Substitutions in a minibinder against a Chloroflexota PIN domain-containing protein

Target, a PIN domain-containing protein from Chloroflexota (possibly one domain of it): MMRIDVALEGVARLGVDSAPFIYYIEEHPTYLAHVAPVFLAADTAQIELVTSTITVSEVLIHPLRLGADHLRDEYLDLFLNSANLEIQSIDIDVAQRAAALRVAHNIRLPDALQIGAALHAGCTAFLTNDRQLSRVNDLRVLIVDDFDPV

Starting design, a minibinder of 69 residues: QEIKEVKEIYSLIFGDDEDDEEAYEKLQELREKFEELSKGGGGNRFVLLFLRKKIEILEKRLAKRRKKQ

Computed backbone of the complex, before any changes:
């Protein structure tokens, strides 16, 4: 089993689900070490990360429930100000792609929207920790838990 | 060049710092890296977040040790 940075050789644009951001920013005790190379590669311009506005909503739920203003602000700063991170809007083309993905693969609509956004933005891979998404074959799905930690 | 820099940052963050002298030296190196990378405007945001958090961990550890003396 390899590290994720080795698996990403040749990937120019990577779609990223909500969970990898949570793992990195909130320092998940297990998965921080698995995902850290992805975010450092983005900082060094080796890869462009793409996520959707759905991720913005999903990562803010926990901070809002807790009143954790500093954590909310950390998420927003990274999404608004990071180089090599693109936030893809859910427009009608992304919505159409998501419907097709749901029909083809029987995945939940929020997941289909995330992957549809990645496909619309030209990503050739998609990073998630949801094993059910491995059945999507429209691009290379990478499962965080399958890779060695740094 | 930048790949080597990323690996160096990982070594500083994930390396062992078992005694107080090593932790103090590591803290100084991390502070220097934080200052260097902060000059990049919108770049390096993911690394800077991680570096800041590790700096805070080491600062608390070393402050706690001084209070016990």
């Amino acid at each position: 089993m390899m590290r994720i940075d080795v698996a990403l050789e040749g990937v120019a644009r990577l779609g990223v689900d909500s969970a990898p951001f949570i793992y990195y920013i909130e320092e998940h005790p297990t998965y921080l070490a698995h995902v850290a190379p992805v975010f450092l590669a983005a900082d060094t311009a080796q890869i462009e990360l793409v996520t959707s506005t759905i991720t913005v909503s999903e990562v803010l739920i926990h901070p809002l429930r807790l009143g954790a203003d500093h954590l909310r602000d950390e998420y927003l700063d990274l999404f608004l100000n990071s180089a090599n991170l693109e936030i893809q809007s859910i427009d009608i083309d992304v919505a159409q792609r998501a419907a097709a993905l749901r029909v083809a693969h029987n995945i939940r609509l929020p997941d289909a929207l995330q992957i549809g956004a990645a496909l619309h933005a030209g990503c050739t891979a998609f990073l998630t920790n949801d094993r059910q998404l491995s059945r999507v074959n429209d691009l290379r799905v990478l499962i965080v838990d399958d890779f060695d930690p740094v | 060049q930048e790949i080597k820099e990323v690996k160096e940052i990982y070594s500083l963050i994930f390396g062992d710092d078992e005694d107080d002298e090593e932790a103090y030296e590591k803290l100084q190196e991390l502070r220097e890296k934080f200052e260097e990378l902060s000059k990049g405007g919108g770049g390096n945001r993911f690394v800077l977040l991680f570096l800041r958090k590790k700096i805070e961990i080491l600062e608390k550890r070393l402050a706690k040790r001084r209070k016990k003396q």

The site was a largely helical face of the target. It included the aromatic residues Phe21, Tyr24 and Phe39, the aliphatic residues Ile25, Leu32, Leu40 and Leu78, and the acidic residues Glu27, Asp43, Glu74 and Asp77. All structures and binding outcomes here were predicted by computation, and none was measured. A script chose substitutions in the binder, and each variant was made from and compared with the current lead. At first that was the starting design, which could not be placed on the target with confidence.

The variant p.Arg45Gln + p.Arg52Lys + p.Lys53His was predicted to be harmless, though it brought no benefit. All three positions lay in the binder's third helix, and the substitutions reduced its positive charge. The binding mode was uncertain both before and after, so there were no reliable contacts to compare. The starting design remained the current lead.

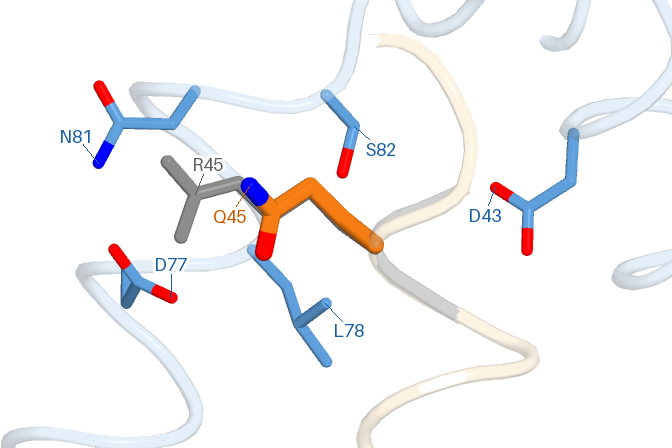
Close-up of p.Arg45Gln with target Asp43, Asp77, Leu78, Asn81 and Ser82, showing the old side chain in gray, the new one in orange and target residues in blue. These views use one predicted model apiece and draw its polar contacts as dashes; some don't hold up in repeat predictions, and the text doesn't count them.

The substitution p.Phe46Tyr was predicted to be harmful. It added a hydroxyl to an aromatic ring near the start of the third helix. Burying a hydroxyl without a hydrogen-bond partner can be costly, but neither design had a dependable placement, so the cause stayed unknown. It was not kept.

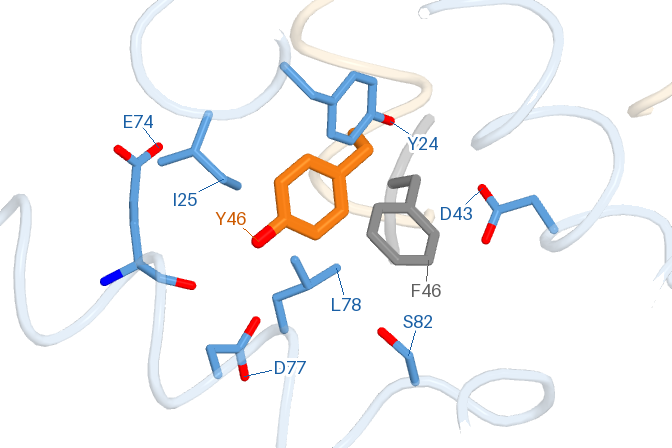
The substitution p.Phe46Tyr with target Tyr24, Ile25, Asp43, Glu74, Asp77, Leu78 and Ser82.

For p.Ile3Leu + p.Val47Trp + p.Lys53Trp, the predicted effect was harmful. A conservative exchange in the first helix came with two bulky indole rings in the third. The binder still found no convincing position on the target, leaving no contacts to explain the decline, and the variant was dropped.

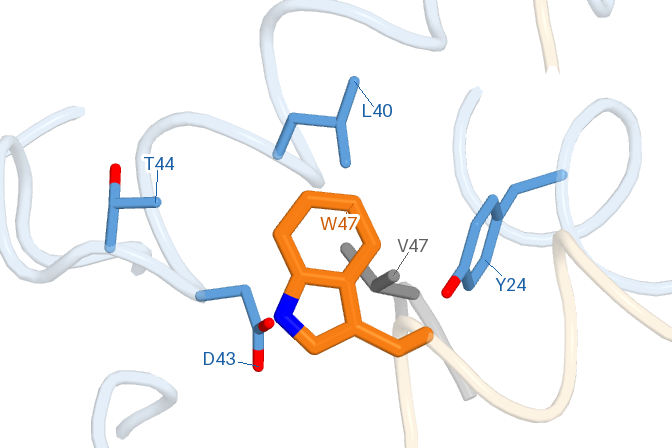
The substitution p.Val47Trp with target Tyr24, Leu40, Asp43 and Thr44.

The pair p.Gly42Asn + p.Phe46Trp was predicted to be helpful, and a defined binding mode emerged. Binder Trp46 lay against target Phe21, Tyr24, Ile25, Phe39, Asp43, Leu78 and Ser82, while its backbone hydrogen-bonded to Tyr24 and Asp43. Binder Asn42, in the loop before the third helix, made a main-chain hydrogen bond with the main chain of target Ala83. The broad indole plausibly filled this mostly hydrophobic pocket better than a phenyl ring, although replacing a flexible glycine could also have steadied the loop. Both substitutions were carried forward in the new current lead.

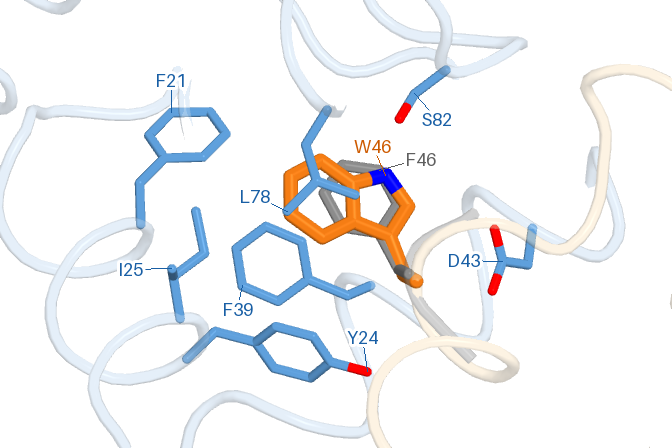
The substitution p.Phe46Trp with target Phe21, Tyr24, Ile25, Phe39, Asp43, Leu78 and Ser82.

The substitution p.Phe50Ser was predicted to be very harmful. Binder Phe50, one helical turn beyond Trp46, had rested on target Tyr24, Glu27 and Leu32. With a small polar serine there, the binder's placement became uncertain again. This suggested that the patch needed nonpolar cover and that Trp46 could not hold the interface by itself. The current lead kept Phe50.

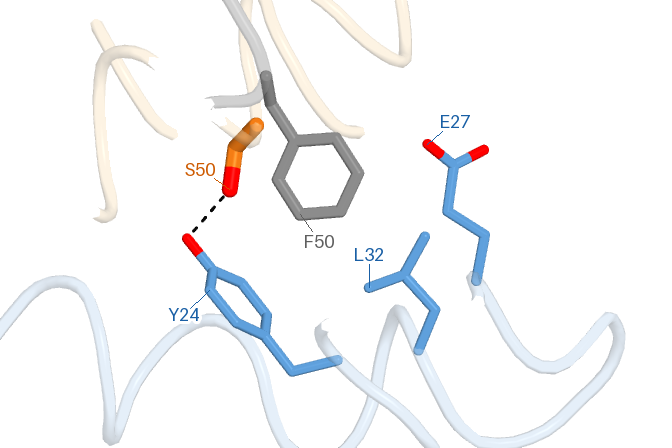
The substitution p.Phe50Ser with target Tyr24, Glu27 and Leu32.

At the same position, p.Phe50Leu was predicted to be very helpful. Leucine preserved the packing on target Tyr24 and Leu32 but no longer touched Glu27. Elsewhere, binder Phe14 gained contact with target Ala33, binder Arg45 hydrogen-bonded to the backbone of target Asn81, and binder Arg52 formed a salt bridge with target Glu74. The salt bridge from binder Lys53 to target Glu27 was lost. Taken with the serine result, this implied a need for a hydrophobic side chain of moderate size, with leucine perhaps letting the helices settle better than the rigid ring had. The variant became the current lead.

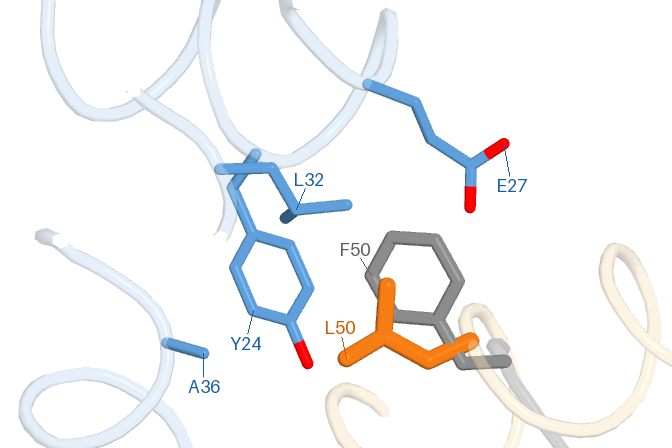
The substitution p.Phe50Leu with target Tyr24, Glu27, Leu32 and Ala36.

The combination p.Glu22Lys + p.Arg45Gly + p.Trp46Phe was predicted to be strongly harmful. Binder Phe46 retained the backbone hydrogen bonds and part of the packing, but did not reach target Phe21 or Ile25. Gly45 kept its backbone bond to target Asp43 while losing the arginine's salt bridge to Asp77 and its contacts with Asn81 and Ser82. Position 22, in the second helix, made no lasting contact in either form, and binder Leu50 picked up target Glu27. A less completely filled pocket was a likely cause, though glycine's tendency to weaken helices could have contributed. The variant was discarded.

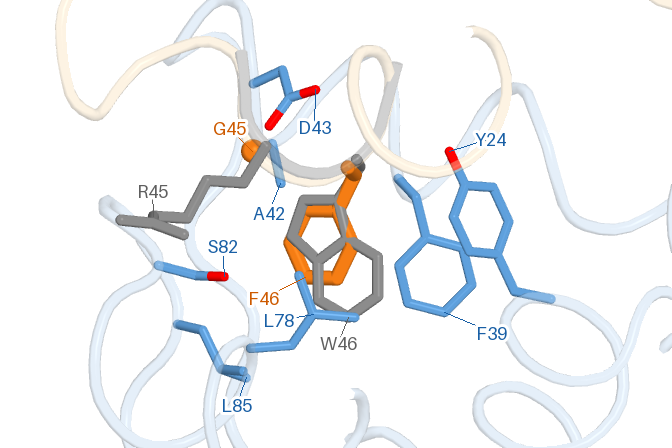
The substitutions p.Trp46Phe + p.Arg45Gly with target Tyr24, Phe39, Asp43, Leu78 and Ser82.

Reversing a charge with p.Glu2Lys was predicted to be harmless. Near the start of the first helix, binder Glu2 had only grazed target Gln46, and the lysine leaned on target Thr44 instead. This peripheral contact appeared to count for little, and the current lead was unchanged.

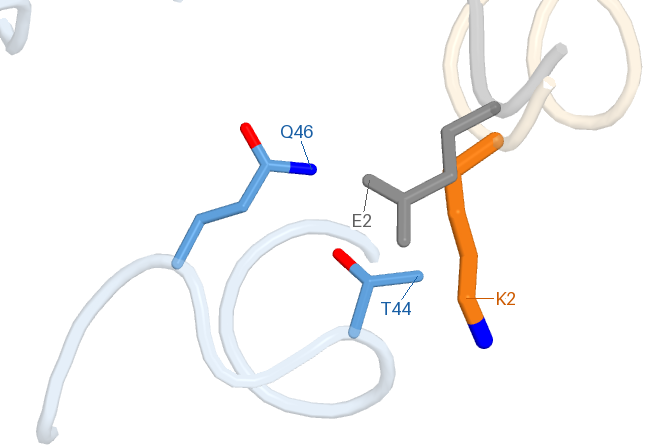
The substitution p.Glu2Lys with target Thr44 and Gln46.

The variant p.Tyr10Glu + p.Leu49Phe + p.Ile57Lys was predicted to be helpful. In the binder's first helix, Tyr10 had packed on target Leu40 and Val150. Glu10 kept the Val150 contact and formed a salt bridge with target Arg3, though it also came near the like-charged Asp5. Binder Val6 now packed on Leu40. In the third helix, Leu49 had touched target Tyr24, Ile25 and Glu74, whereas Phe49 touched Tyr24, Ile25 and Leu78, a more hydrophobic set of neighbours. Binder Lys57 formed a salt bridge with target Glu27, where isoleucine had made no regular contact.

Hydrogen bonds from binder Arg45 and Lys53 to the backbones of target Asn81 and Ile25, respectively, were lost. The added charge pairing and aromatic packing presumably outweighed these losses, but no substitution could be credited individually. All three were carried into the new current lead.

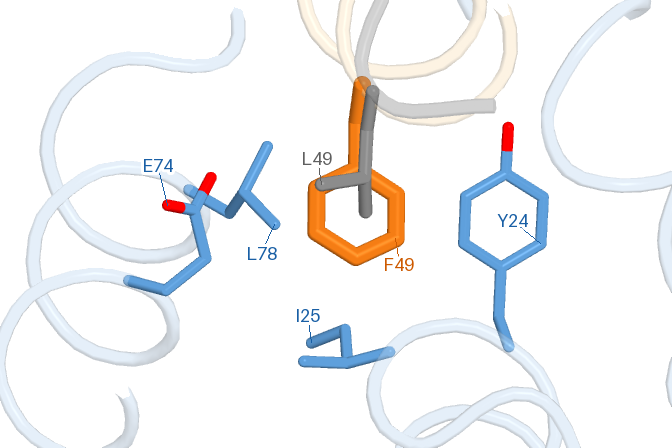
The substitution p.Leu49Phe with target Tyr24, Ile25, Glu74 and Leu78.

The substitution p.Arg45Ser was predicted to be harmless. Serine gave up the salt bridge to target Asp77 and the packing on Asn81, but kept the contact with Ser82 and the backbone hydrogen bond to Asp43. The arginine side chain therefore seemed dispensable, which pointed to Phe46 or glycine's flexibility as the likelier problem in the earlier Gly45 variant. With nothing gained, the current lead retained Arg45.

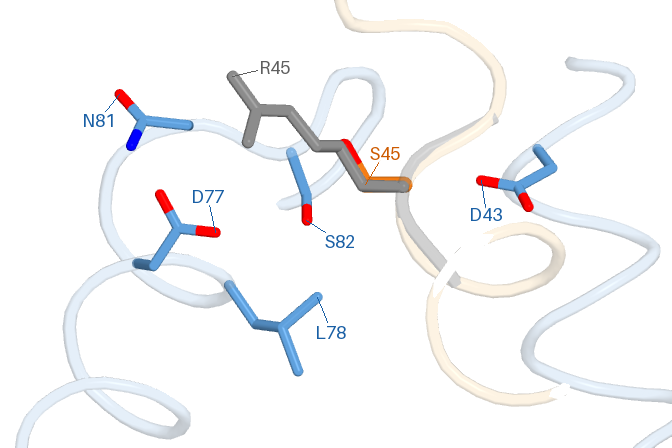
The substitution p.Arg45Ser with target Asp43, Asp77, Leu78, Asn81 and Ser82.

Together, p.Glu2Asp + p.Ile3Val + p.Glu5Arg were predicted to be neutral. Binder Asp2 packed against target Thr44, which the glutamate had only brushed. Val3 just reached target Gln46, where isoleucine had no stable contact, and position 5 stayed clear of the target. The start of the first helix again looked tolerant, and these substitutions were not adopted.

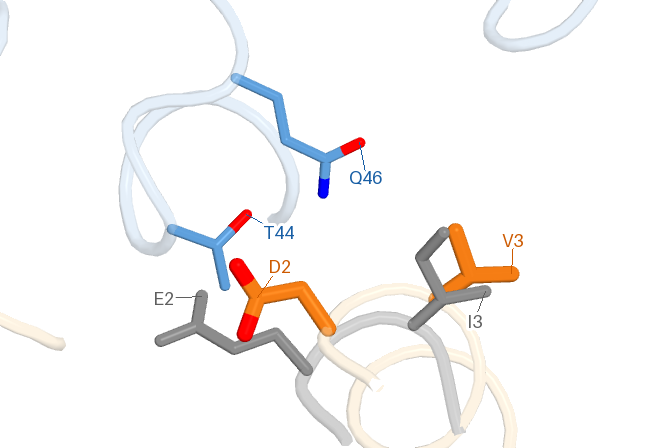
The substitutions p.Glu2Asp + p.Ile3Val with target Thr44 and Gln46.

For p.Phe14Val + p.Arg45Asn + p.Leu50Phe, the prediction was severely harmful. Binder Phe14 had covered target Leu32, Ala33, Ala36 and Val150, but valine reached only Ala33 and Val150. Asn45 lost the Asp77 salt bridge and the Asn81 contact, and hydrogen-bonded to the backbone of target Ala83. Phe50 touched target Glu27 again, alongside Tyr24 and Leu32.

The surrounding packing shifted too. Binder Ile9 and Glu10 replaced Val6 on target Leu40, and binder Ile13 reached target Leu32. Binder Trp46 lost contact with target Ser82, and binder Phe49 with target Tyr24. Since phenylalanine at position 50 had already fared much worse than leucine, its return probably contributed, perhaps along with the reduced coverage at position 14. The current lead stood.

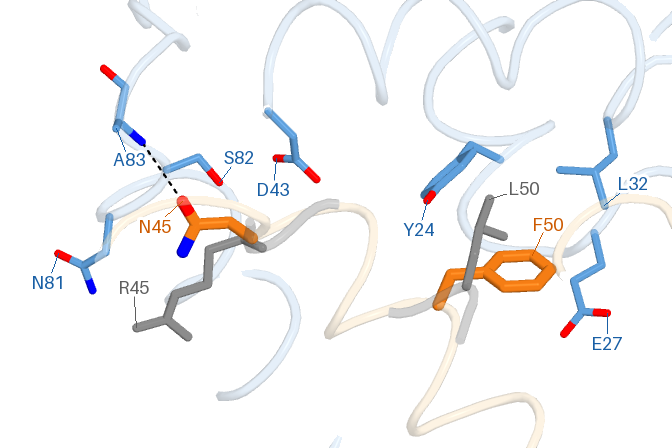
The substitutions p.Arg45Asn + p.Leu50Phe with target Tyr24, Glu27, Leu32, Asp43, Ser82 and Ala83.

The substitution p.Gly43Lys was predicted to be harmless. Neither residue at this binder loop position engaged the target consistently, so the added charge had no evident partner. It was not carried forward.

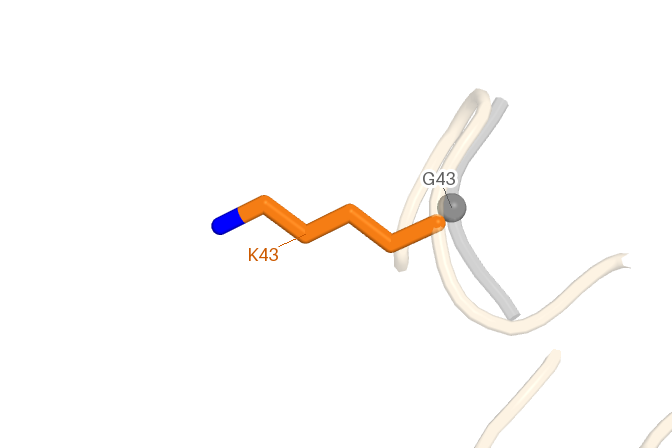
The substitution p.Gly43Lys, with no target residue close enough to be drawn.

The variant p.Trp46Leu + p.Leu50Met + p.Arg52Lys was predicted to be highly harmful, and the binder adopted a different pose. Leu46 lay outside the pocket that tryptophan had filled, against target Ala36, Pro37, Leu40 and Val150, and the backbone bonds to target Tyr24 and Asp43 were gone. Met50 still touched target Tyr24 and Leu32 and added Ala36, while Lys52 did not maintain the salt bridge to target Glu74. Loss of the large aromatic anchor was the most plausible cause, although it was not isolated. The variant was set aside.

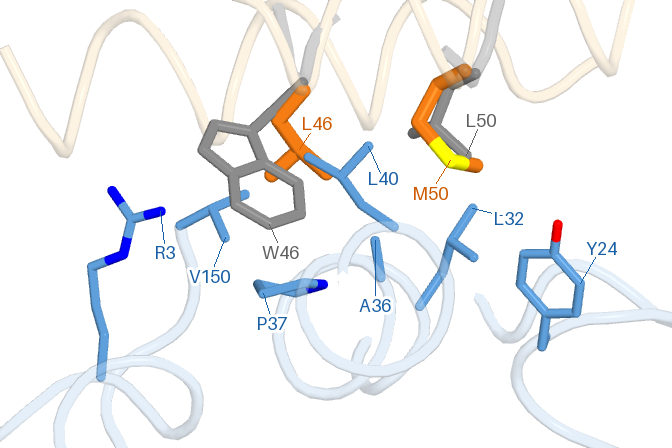
The substitutions p.Trp46Leu + p.Leu50Met, with the old binder laid onto the new pose, near target Tyr24, Leu32, Ala36, Pro37, Leu40 and Val150.

The predicted effect of p.Arg61Tyr was neutral. Farther along the binder's third helix, neither arginine nor tyrosine made a persistent target contact, which fitted the lack of change. The current lead kept Arg61.

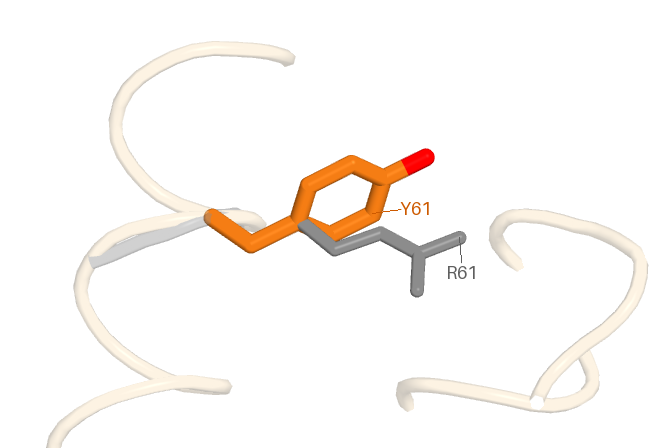
The substitution p.Arg61Tyr, with no target residue near enough to be shown.

The pair p.Asn44Asp + p.Val47Ile was predicted to be very harmful, and the pose changed. Binder Asn44, in the loop just before the third helix, had lightly touched target Asp43. Binder Val47 had packed on target Leu40 and hydrogen-bonded through its backbone to Asp43. Neither replacement held a target contact. The new carboxylate may have been repelled by target Asp43, or isoleucine may have been too large for the space. The two effects could not be separated, and neither substitution was kept.

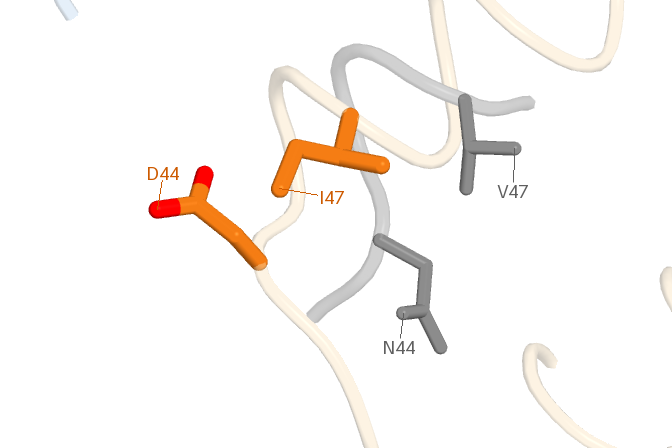
The substitutions p.Val47Ile + p.Asn44Asp, with the old binder laid onto the new pose and no target residue close enough to be drawn.

The best design overall carried p.Tyr10Glu + p.Gly42Asn + p.Phe46Trp + p.Leu49Phe + p.Phe50Leu + p.Ile57Lys. It was predicted to be far better than the starting design, and its interface was modelled with confidence.

Final design: QEIKEVKEIESLIFGDDEDDEEAYEKLQELREKFEELSKGGNGNRWVLFLLRKKIEKLEKRLAKRRKKQ

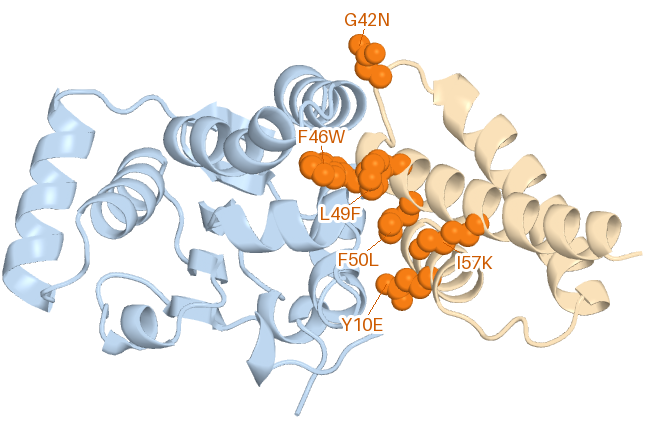
The whole final complex, with the target in pale blue, the binder in pale orange and side chains that differ from the start as orange spheres.

Against this target, the predictions favored a hydrophobic core supplied by the binder's third helix. They favored tryptophan at position 46, in the pocket lined by target Phe21, Tyr24, Ile25, Phe39 and Leu78, and a medium-sized aliphatic leucine at 50, over target Tyr24 and Leu32. Position 50 had the clearest evidence, because its substitutions were tested alone. Binder Phe49 extended the core, while the first helix added nonpolar cover with Phe14 over target Leu32, Ala33, Ala36 and Val150, and Val6 on target Leu40.

The favored arrangement also presented the backbone of binder residues 45 to 47 to target Asp43, as expected for a carboxylate capping the start of a helix, with a compact Val47 against target Leu40. Around the rim, binder Glu10, Arg52 and Lys57 paired with target Arg3, Glu74 and Glu27, respectively. None of these salt bridges was tested alone, and the one from binder Arg45 to target Asp77 could be removed with little predicted effect. Binder positions 2, 3, 5, 43 and 61 also appeared tolerant.

The predictions argued against serine or phenylalanine at binder position 50 and against anything smaller than tryptophan at 46. More tentatively, since the evidence came from combined substitutions, they disfavored a small residue at 14, glycine at 45, extra bulk at 47 and a negative charge at 44, beside target Asp43.